The target was an IDEAL domain-containing protein from Bacillaceae.

Target sequence: MNISGVIRGYMSKNMGVEEFIVHVATLMEKQLKEWDENYEVYVMKLTDYEFIVKNNDTYYGVDISADEIAELQNKNPFALDKKLWIELEHQGLNILRGYGDYLDKVF

Starting nanobody, numbered sequentially along the chain: QVQLQESGGGLVQPGGSLRLSCAASGFTSSIALERWYRQAPGEEREFVAFIDNRGGGTNYADSVKGRFTISRDNGKNTLYLQMNSLKPEDTAVYFCVAIRKYSLNSWGQGTQVTVSS

Predicted complex (target, then binder):
Amino acid sequence: MNISGVIRGYMSKNMGVEEFIVHVATLMEKQLKEWDENYEVYVMKLTDYEFIVKNNDTYYGVDISADEIAELQNKNPFALDKKLWIELEHQGLNILRGYGDYLDKVF
Amino acid sequence: QVQLQESGGGLVQPGGSLRLSCAASGFTSSIALERWYRQAPGEEREFVAFIDNRGGGTNYADSVKGRFTISRDNGKNTLYLQMNSLKPEDTAVYFCVAIRKYSLNSWGQGTQVTVSS
């Protein structure tokens, strides 16, 4: 998946925390679906956020607070994506090569 | 807009049973209807039970494990919670939640469960 760093920079500056994590979830789902169309990504909000990745009978969940989302969002345009990808990999998600520059911009 | 209707709450004596239902409608995109939460007066909502629609795996809060059973009717988009051996500390408003793609989760109005002698 290809992504514009300039457009992402604009979005990260102008979106609220809730909009931004939902946007990141949408893009990460697109990247995951390059590897397996059965991947689905959901965001659950209660007190904190849970970033949910499902694939058939596999379930990954990453908990993250609004404060941490805001911190990563302000750090750089792809800091939130990187945090989420690393946490998913720690839970056993296999990160493969993408068909474009998105993962190169994240890592 | 997703609409959630919880039902099956009521007043029950300690040791009694109730079965809660949650029906989802009004959605045009994929939803995950997999979870029950509850909220006692003056407290935050807390997790009760989870069922994975794909693999049938379940998870429960420690306080309800062995007493509550979550289930789902895949054909009806309806989530259930069978509650047995009810205790006064189970008194709460019970909510199902729908998690939508490309948006945040939606909550129902809840159904009141009261366990009192």

All structures were computer models, and all binding outcomes were predictions drawn from them rather than measurements.

## Candidate 1: position 105

The substitution was N to P at position 105, in CDR3, and predicted binding weakened relative to the starting design. Binder N105 had rested against target M44 and K45 and hydrogen-bonded to the K45 backbone. Proline cannot donate a hydrogen bond and restricts the backbone, which may have mattered in this sequence, but no reliable complex emerged to show it. The starting design remained the current lead.

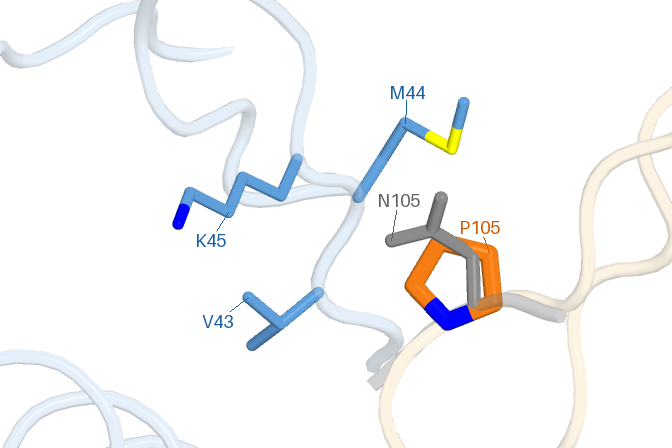
N to P at position 105 near target V43, M44 and K45, with the old side chain gray, the new one orange and target residues blue. Only one of the repeated predictions is pictured each time, with dashes for its possible hydrogen bonds; the text follows the consensus of the predictions, so the two can differ.

## Candidate 2: position 101

With K to R at position 101, in CDR3, predicted affinity improved over the current lead. Arginine kept the lysine's salt bridge to target E29 and its packing against E40 and Y42, although it lay near the like-charged K33. Its broad, flat guanidinium group may have suited these acidic and aromatic neighbors better. Elsewhere, binder N53 gained a hydrogen bond to target K54, binder R54 met target N55, and binder Y102 settled against target E29. This candidate became the current lead.

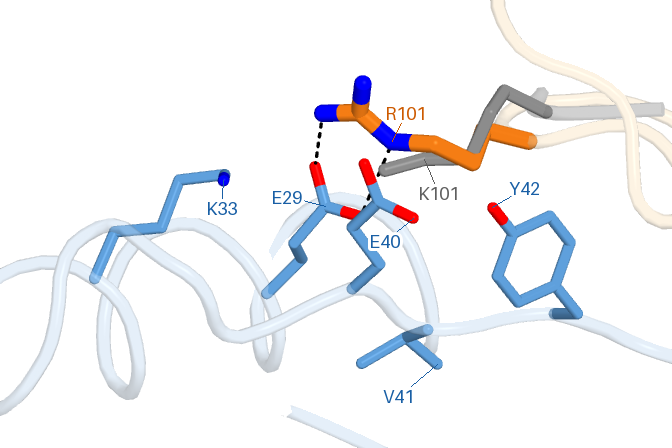
K to R at position 101, with target E29, K33, E40 and Y42.

## Candidate 3: position 55

Modeling suggested that G to T at position 55, in CDR2, greatly loosened binding compared with the current lead. The glycine had made no consistent contact with the target, and the variant could not be placed with confidence, so the contacts offered no explanation. The substitution was dropped.

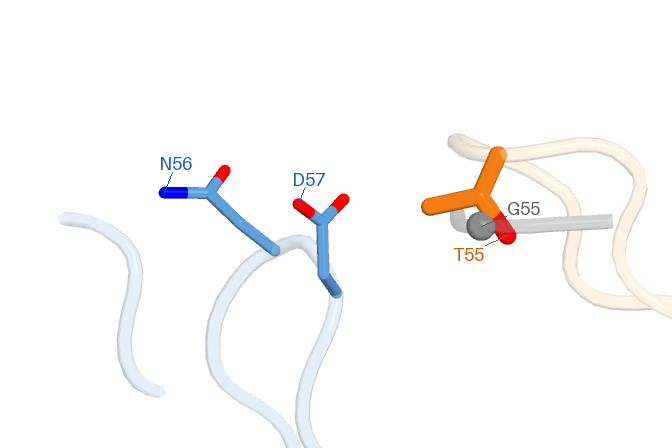
G to T at position 55, with target N56 and D57.

## Candidate 4: position 105

The substitution was again N to P at position 105, now alongside R101, and predicted binding weakened sharply relative to the current lead. The asparagine's contact with target M44 and its hydrogen bond to the K45 backbone gave way to an uncertain complex. Arginine at binder position 101 was evidently not enough to accommodate the proline, and the lead stood.

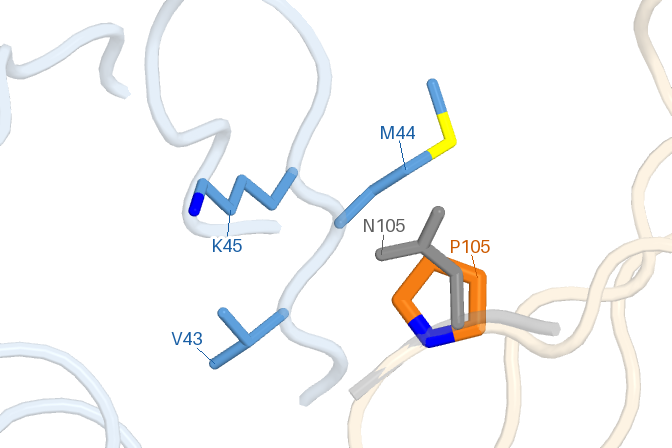
N to P at position 105, with target V43, M44 and K45.

## Candidate 5: positions 32, 57, 102 and 105

This candidate combined A to G at position 32, G to I at position 57, Y to L at position 102 and N to P at position 105. Its predicted affinity improved over the current lead.

In CDR1, G32 only grazed target Y42, where alanine had packed, while binder L33 gained contacts with target Y42, I52 and Y59. In CDR2, I57 reached target D57 and Y59, which glycine had not engaged. In CDR3, L102 stayed against target T26 and E29, losing the tyrosine's hydrogen bond to E29 but pairing backbones with V41. P105 retained only the contact with target M44.

Binder E34 and R54 lost their salt bridges to target K54 and E40, respectively, and binder R35 lost its hydrogen bond to target Y59. Added nonpolar packing may have outweighed these losses, though no single substitution could be credited. All four, including the previously unfavorable proline, entered the current lead.

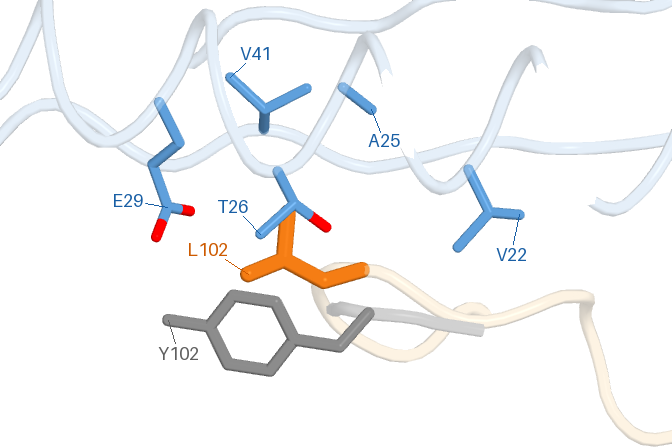
Y to L at position 102, with target V22, A25, T26, E29 and V41.

## Candidate 6: position 31

The modeled complex suggested that I to S at position 31, in CDR1, left binding about level with the current lead. Isoleucine had no lasting target contact, and serine merely brushed target Y42. Binder P105 picked up contact with target K45, to no clear benefit. Position 31 appeared peripheral, and I31 stayed.

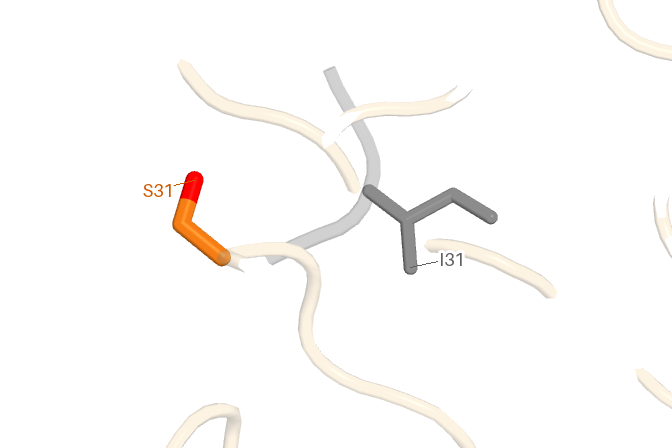
I to S at position 31, with the old binder laid onto the new pose and no target residue near enough to draw.

## Candidate 7: position 55

The substitution was G to T at position 55 once more, and predicted binding improved relative to the current lead. Threonine hydrogen-bonded to target Y59, where glycine had offered no steady contact. Binder D52 gained a salt bridge to target K54 and packing against Y59, and escaped its proximity to the like-charged target D57. These changes seemed to outweigh the loss of contacts between binder L33 and target Y59 and between binder N53 and target K54.

The contrast with candidate 3 suggested that threonine depended on the intervening substitutions, perhaps the nearby I57. T55 joined the current lead.

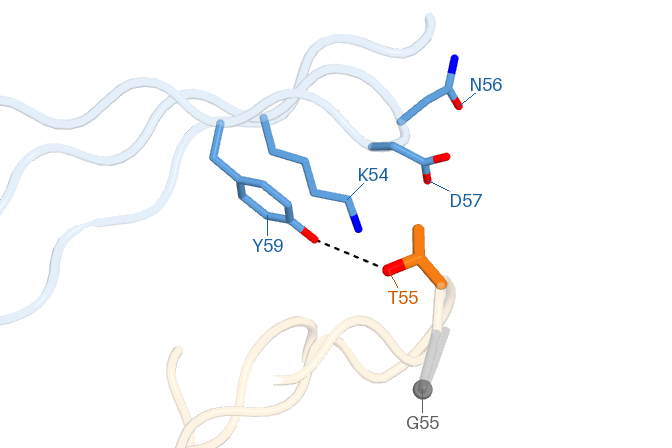
G to T at position 55, with target K54, N56, D57 and Y59 and the old binder laid onto the new pose.

## Candidate 8: position 32

After G to R at position 32, predicted affinity fell far below that of the current lead. Glycine had lain at the fringe of target Y42, and the arginine variant yielded no trustworthy binding arrangement. Since both alanine and glycine had been accommodated, a long, charged side chain probably crowded this site. G32 was retained.

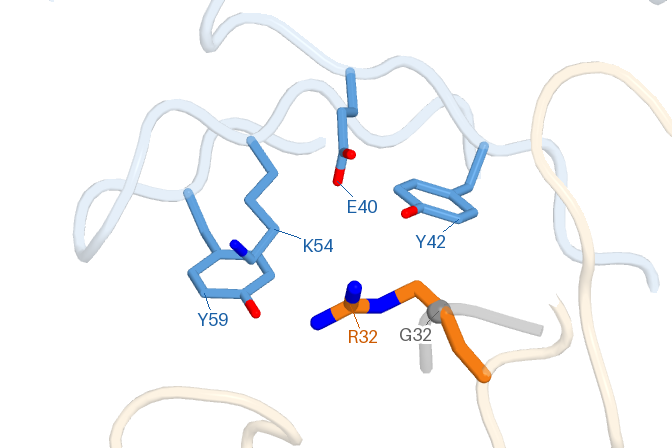
G to R at position 32, with target E40, Y42, K54 and Y59.

## Candidate 9: positions 52, 55, 102 and 104

The substitutions were D to G at position 52, T to A at position 55, L to N at position 102 and L to V at position 104. Modeling suggested much looser binding than for the current lead, with no dependable placement of the binder.

The CDR2 changes removed the groups that bonded to target K54 and Y59. The CDR3 changes altered the leucines lying against the target's helical surface, L102 at A25, T26 and E29, and L104 at E18 and V22. Blame could not be apportioned, and all four were discarded.

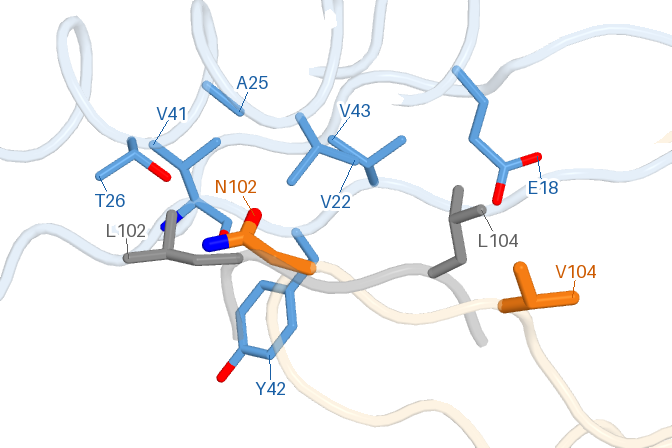
L to N at position 102 and L to V at position 104, with target E18, V22, A25 and T26.

## Candidate 10: position 100

The substitution was R to L at position 100, in CDR3, and predicted binding was essentially unchanged relative to the current lead. Both side chains only skimmed target Y42, so the charge seemed dispensable. Binder L102 lost its contact with target A25 and its backbone hydrogen bond to V41 without evident cost. The lead kept R100.

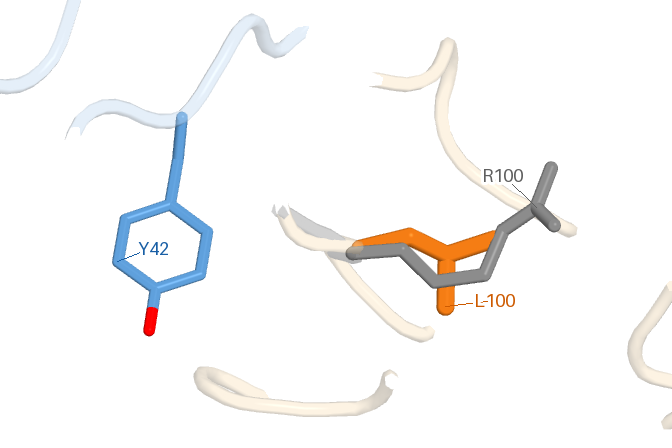
R to L at position 100, with target Y42.

## Candidate 11: position 102

With L to F at position 102, predicted affinity stayed close to that of the current lead. Phenylalanine still leaned on target T26 and E29 but lacked the leucine's contact with A25 and the backbone bond to V41. The site apparently accepted an aromatic ring without rewarding it, and L102 remained.

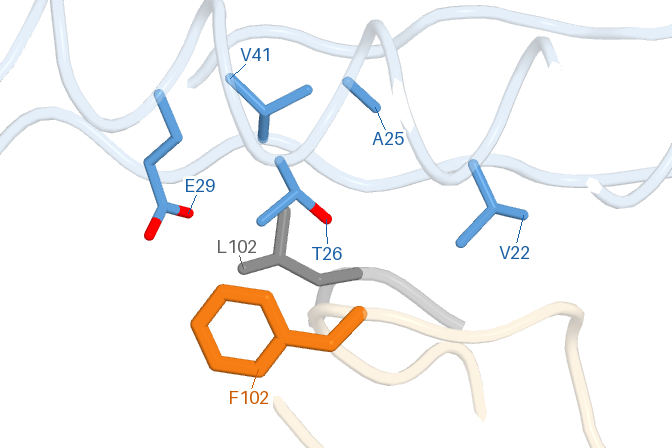
L to F at position 102, with target A25, T26, E29 and V41.

## Candidate 12: positions 54, 101, 102 and 104

This candidate carried R to S at position 54, R to P at position 101, L to Y at position 102 and L to P at position 104. The models suggested far looser binding than for the current lead and settled on no convincing complex.

Binder R54 and R101 had formed salt bridges to target E40 and E29, respectively, and both leucines had lain against the target's helical surface. Tyrosine had already been tolerated at position 102. Two more prolines could have distorted CDR3, but their effect was not isolated. The lead was unchanged.

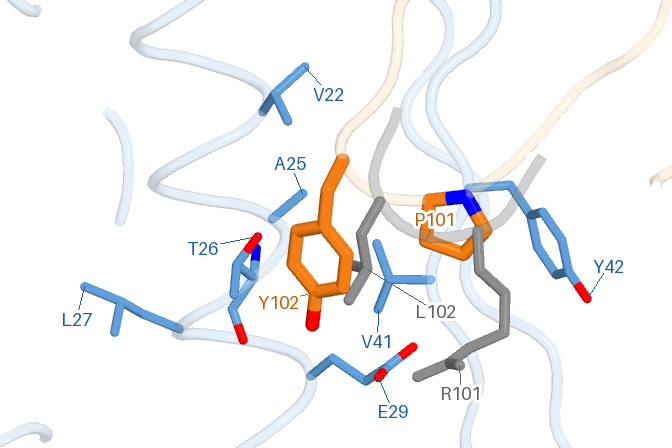
L to Y at position 102 and R to P at position 101, laid onto the earlier design's pose, with target T26, E29, V41 and Y42.

## Candidate 13: position 105

The substitution was P to R at position 105, and predicted binding weakened greatly relative to the current lead. Proline had sat against target M44, whereas the arginine variant had no well-defined docking position. A long cation may have fitted poorly between that nonpolar methionine and the positive target K45, a site that had accepted compact, neutral residues. P105 stayed.

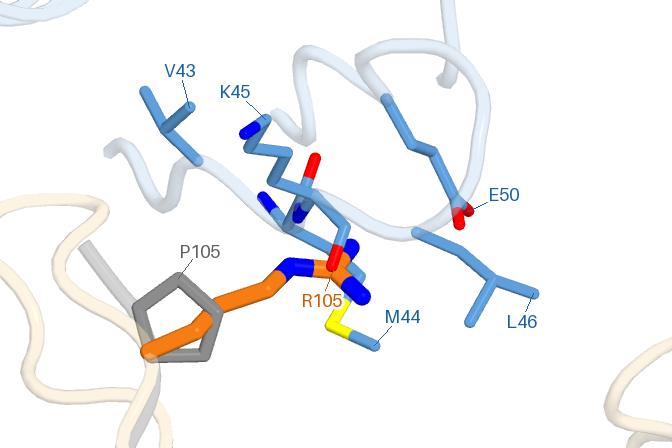
P to R at position 105, laid onto the earlier design's pose, with target M44, K45, L46 and E50.

## Candidate 14: position 52

For D to R at position 52, in CDR2, predicted affinity dropped far below that of the current lead. Arginine still touched target Y59 but lost the aspartate's hydrogen bond to it and the salt bridge to target K54. Binder L33 also came away from target Y42 and I52, and binder F50 from Y59. Removing the lysine's negative partner plausibly unsettled the whole patch, and D52 was kept.

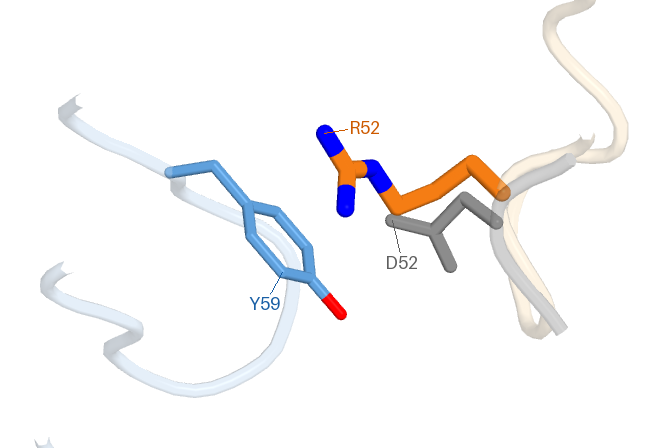
D to R at position 52, with target Y59 and the old binder laid onto the new pose.

## Candidate 15: position 52

The modeled complex suggested that D to M at position 52 loosened binding substantially versus the current lead. Methionine lay against target K54 and Y59 but reproduced neither polar bond. Binder R35 regained a hydrogen bond to target Y59, while binder F50 lost contact with that ring. Because a neutral replacement also fared badly, charge repulsion alone seemed unlikely to explain the arginine result. D52 again stayed.

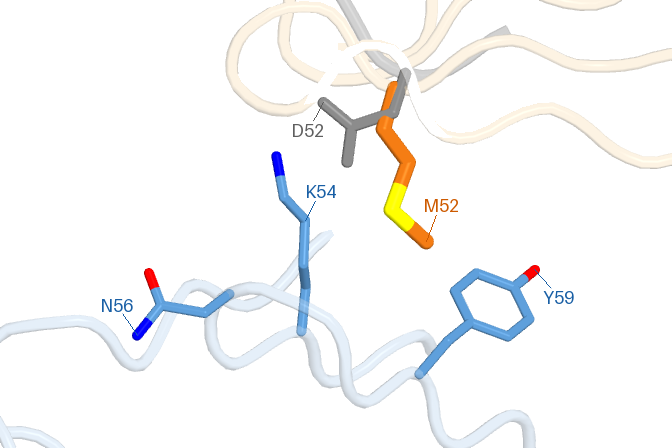
D to M at position 52, with target K54, N56 and Y59.

## Candidate 16: positions 100 and 103

The substitutions were R to L at position 100 and S to Q at position 103, and predicted binding was about the same as for the current lead. Before and after, binder residue 100 made only glancing contact with target Y42, as did residue 103 with V22 and V43. Binder L102 again lost its backbone bond to target V41 at no apparent cost. Both CDR3 positions seemed permissive, and neither change was adopted.

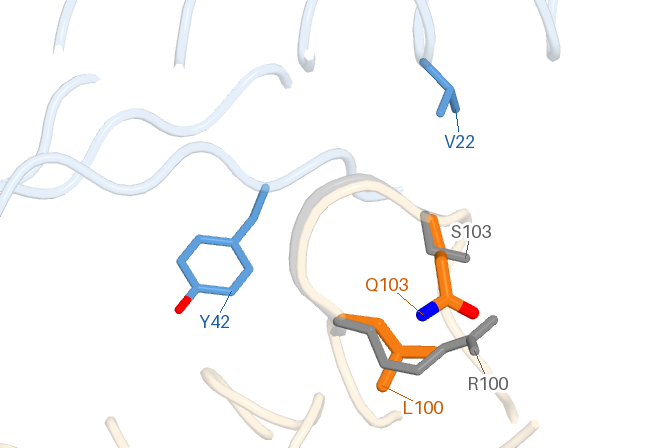
S to Q at position 103 and R to L at position 100, with target V22 and Y42.

## Candidate 17: positions 54 and 102

With R to S at position 54 and L to G at position 102, predicted affinity improved over the current lead. Binder R54 had formed a salt bridge to target E40 but also sat near the positive target K54. Serine replaced that like-charge pairing with a hydrogen bond to the lysine. G102 gave up the leucine's packing and backbone bond, only brushing target V22 and T26.

Relief of repulsion was a plausible reason for the gain, as was added freedom in CDR3, but neither substitution was tested alone. Both entered the current lead.

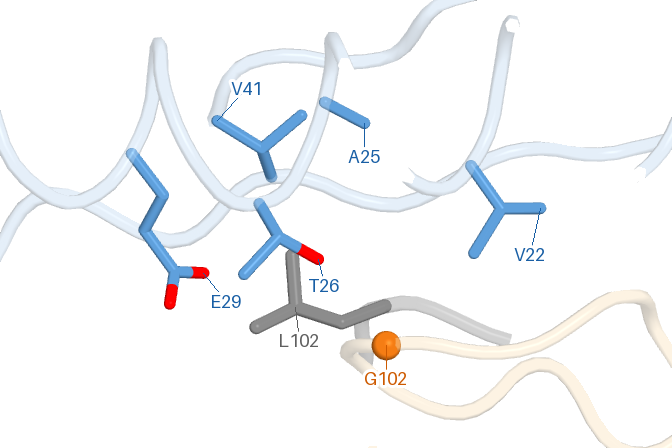
L to G at position 102, with target V22, A25, T26, E29 and V41.

## Candidate 18: position 53

Modeling suggested that N to L at position 53, in CDR2, made little difference to binding versus the current lead. Neither residue engaged the target consistently, so the added hydrophobic surface apparently found no partner. N53 remained.

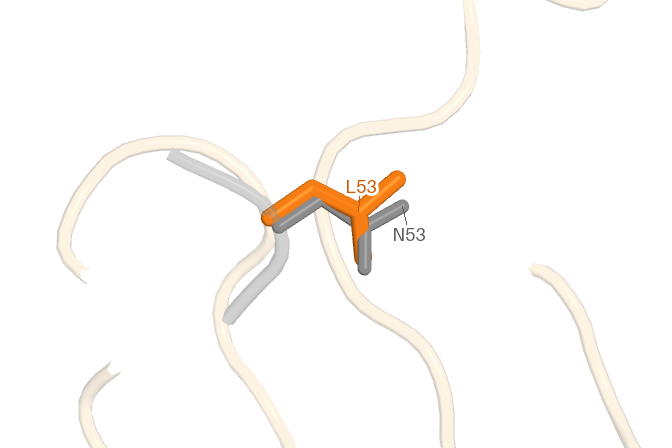
N to L at position 53, with no target residue near enough to draw.

## Candidate 19: position 52

The substitution was D to V at position 52, and predicted binding weakened markedly relative to the current lead. Valine touched target K54 but lost the salt bridge and all contact with target Y59. Binder I57 also left Y59, and a renewed hydrogen bond to it from binder R35 did not compensate. As with arginine and methionine, the missing carboxylate was the likely cause, and D52 was retained.

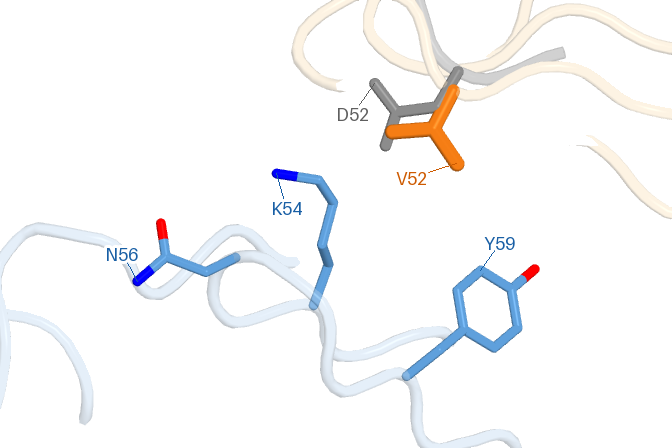
D to V at position 52, with target K54, N56 and Y59.

## What the predictions favored

Candidate 17 was the best design overall, with a confidently modeled interface and far better predicted binding than the start. It differed from the start at G32, S54, T55, I57, R101, G102 and P105.

Final sequence: QVQLQESGGGLVQPGGSLRLSCAASGFTSSIGLERWYRQAPGEEREFVAFIDNSTGITNYADSVKGRFTISRDNGKNTLYLQMNSLKPEDTAVYFCVAIRRGSLPSWGQGTQVTVSS

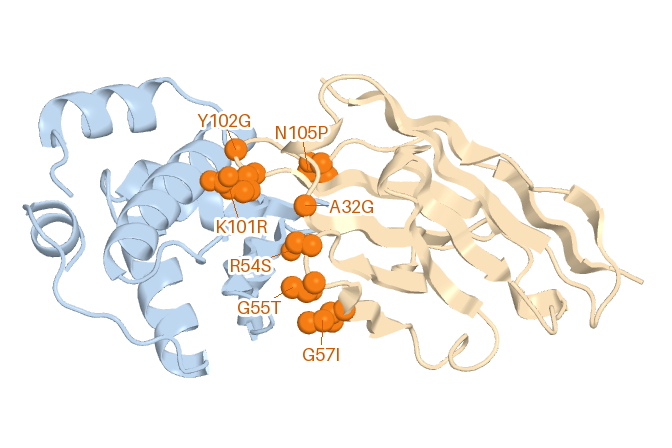
The whole final complex, with the target pale blue, the binder pale orange and side chains that differ from the start as orange spheres.

The models favored broad, largely nonpolar coverage of the target's strands and adjoining loop. Binder L33 and I99 covered target Y42, while binder Y37, V97, I99, P105 and W107 gathered around target M44. Framework Y37, R45 and W107 met target L46, binder F50 and I57 met target Y59, and binder L104 reached the helical E18 and V22. Most of these positions were never varied alone.

The clearest preference was for aspartate at binder position 52, bonding to target K54 and Y59. The predictions also favored arginine over lysine at position 101, opposite target E29, and binder R35 kept its salt bridge to target E50. Small polar residues suited positions 54 and 55, although T55 had no steady target contact in the final model. Positions 31, 53, 100, 102 and 103 tolerated change.

The predictions argued against arginine at positions 32 and 105, and against positive or nonpolar replacements for D52. They favored T55 and P105 only once other positions had changed, so neither suited this target independently of the surrounding binder sequence.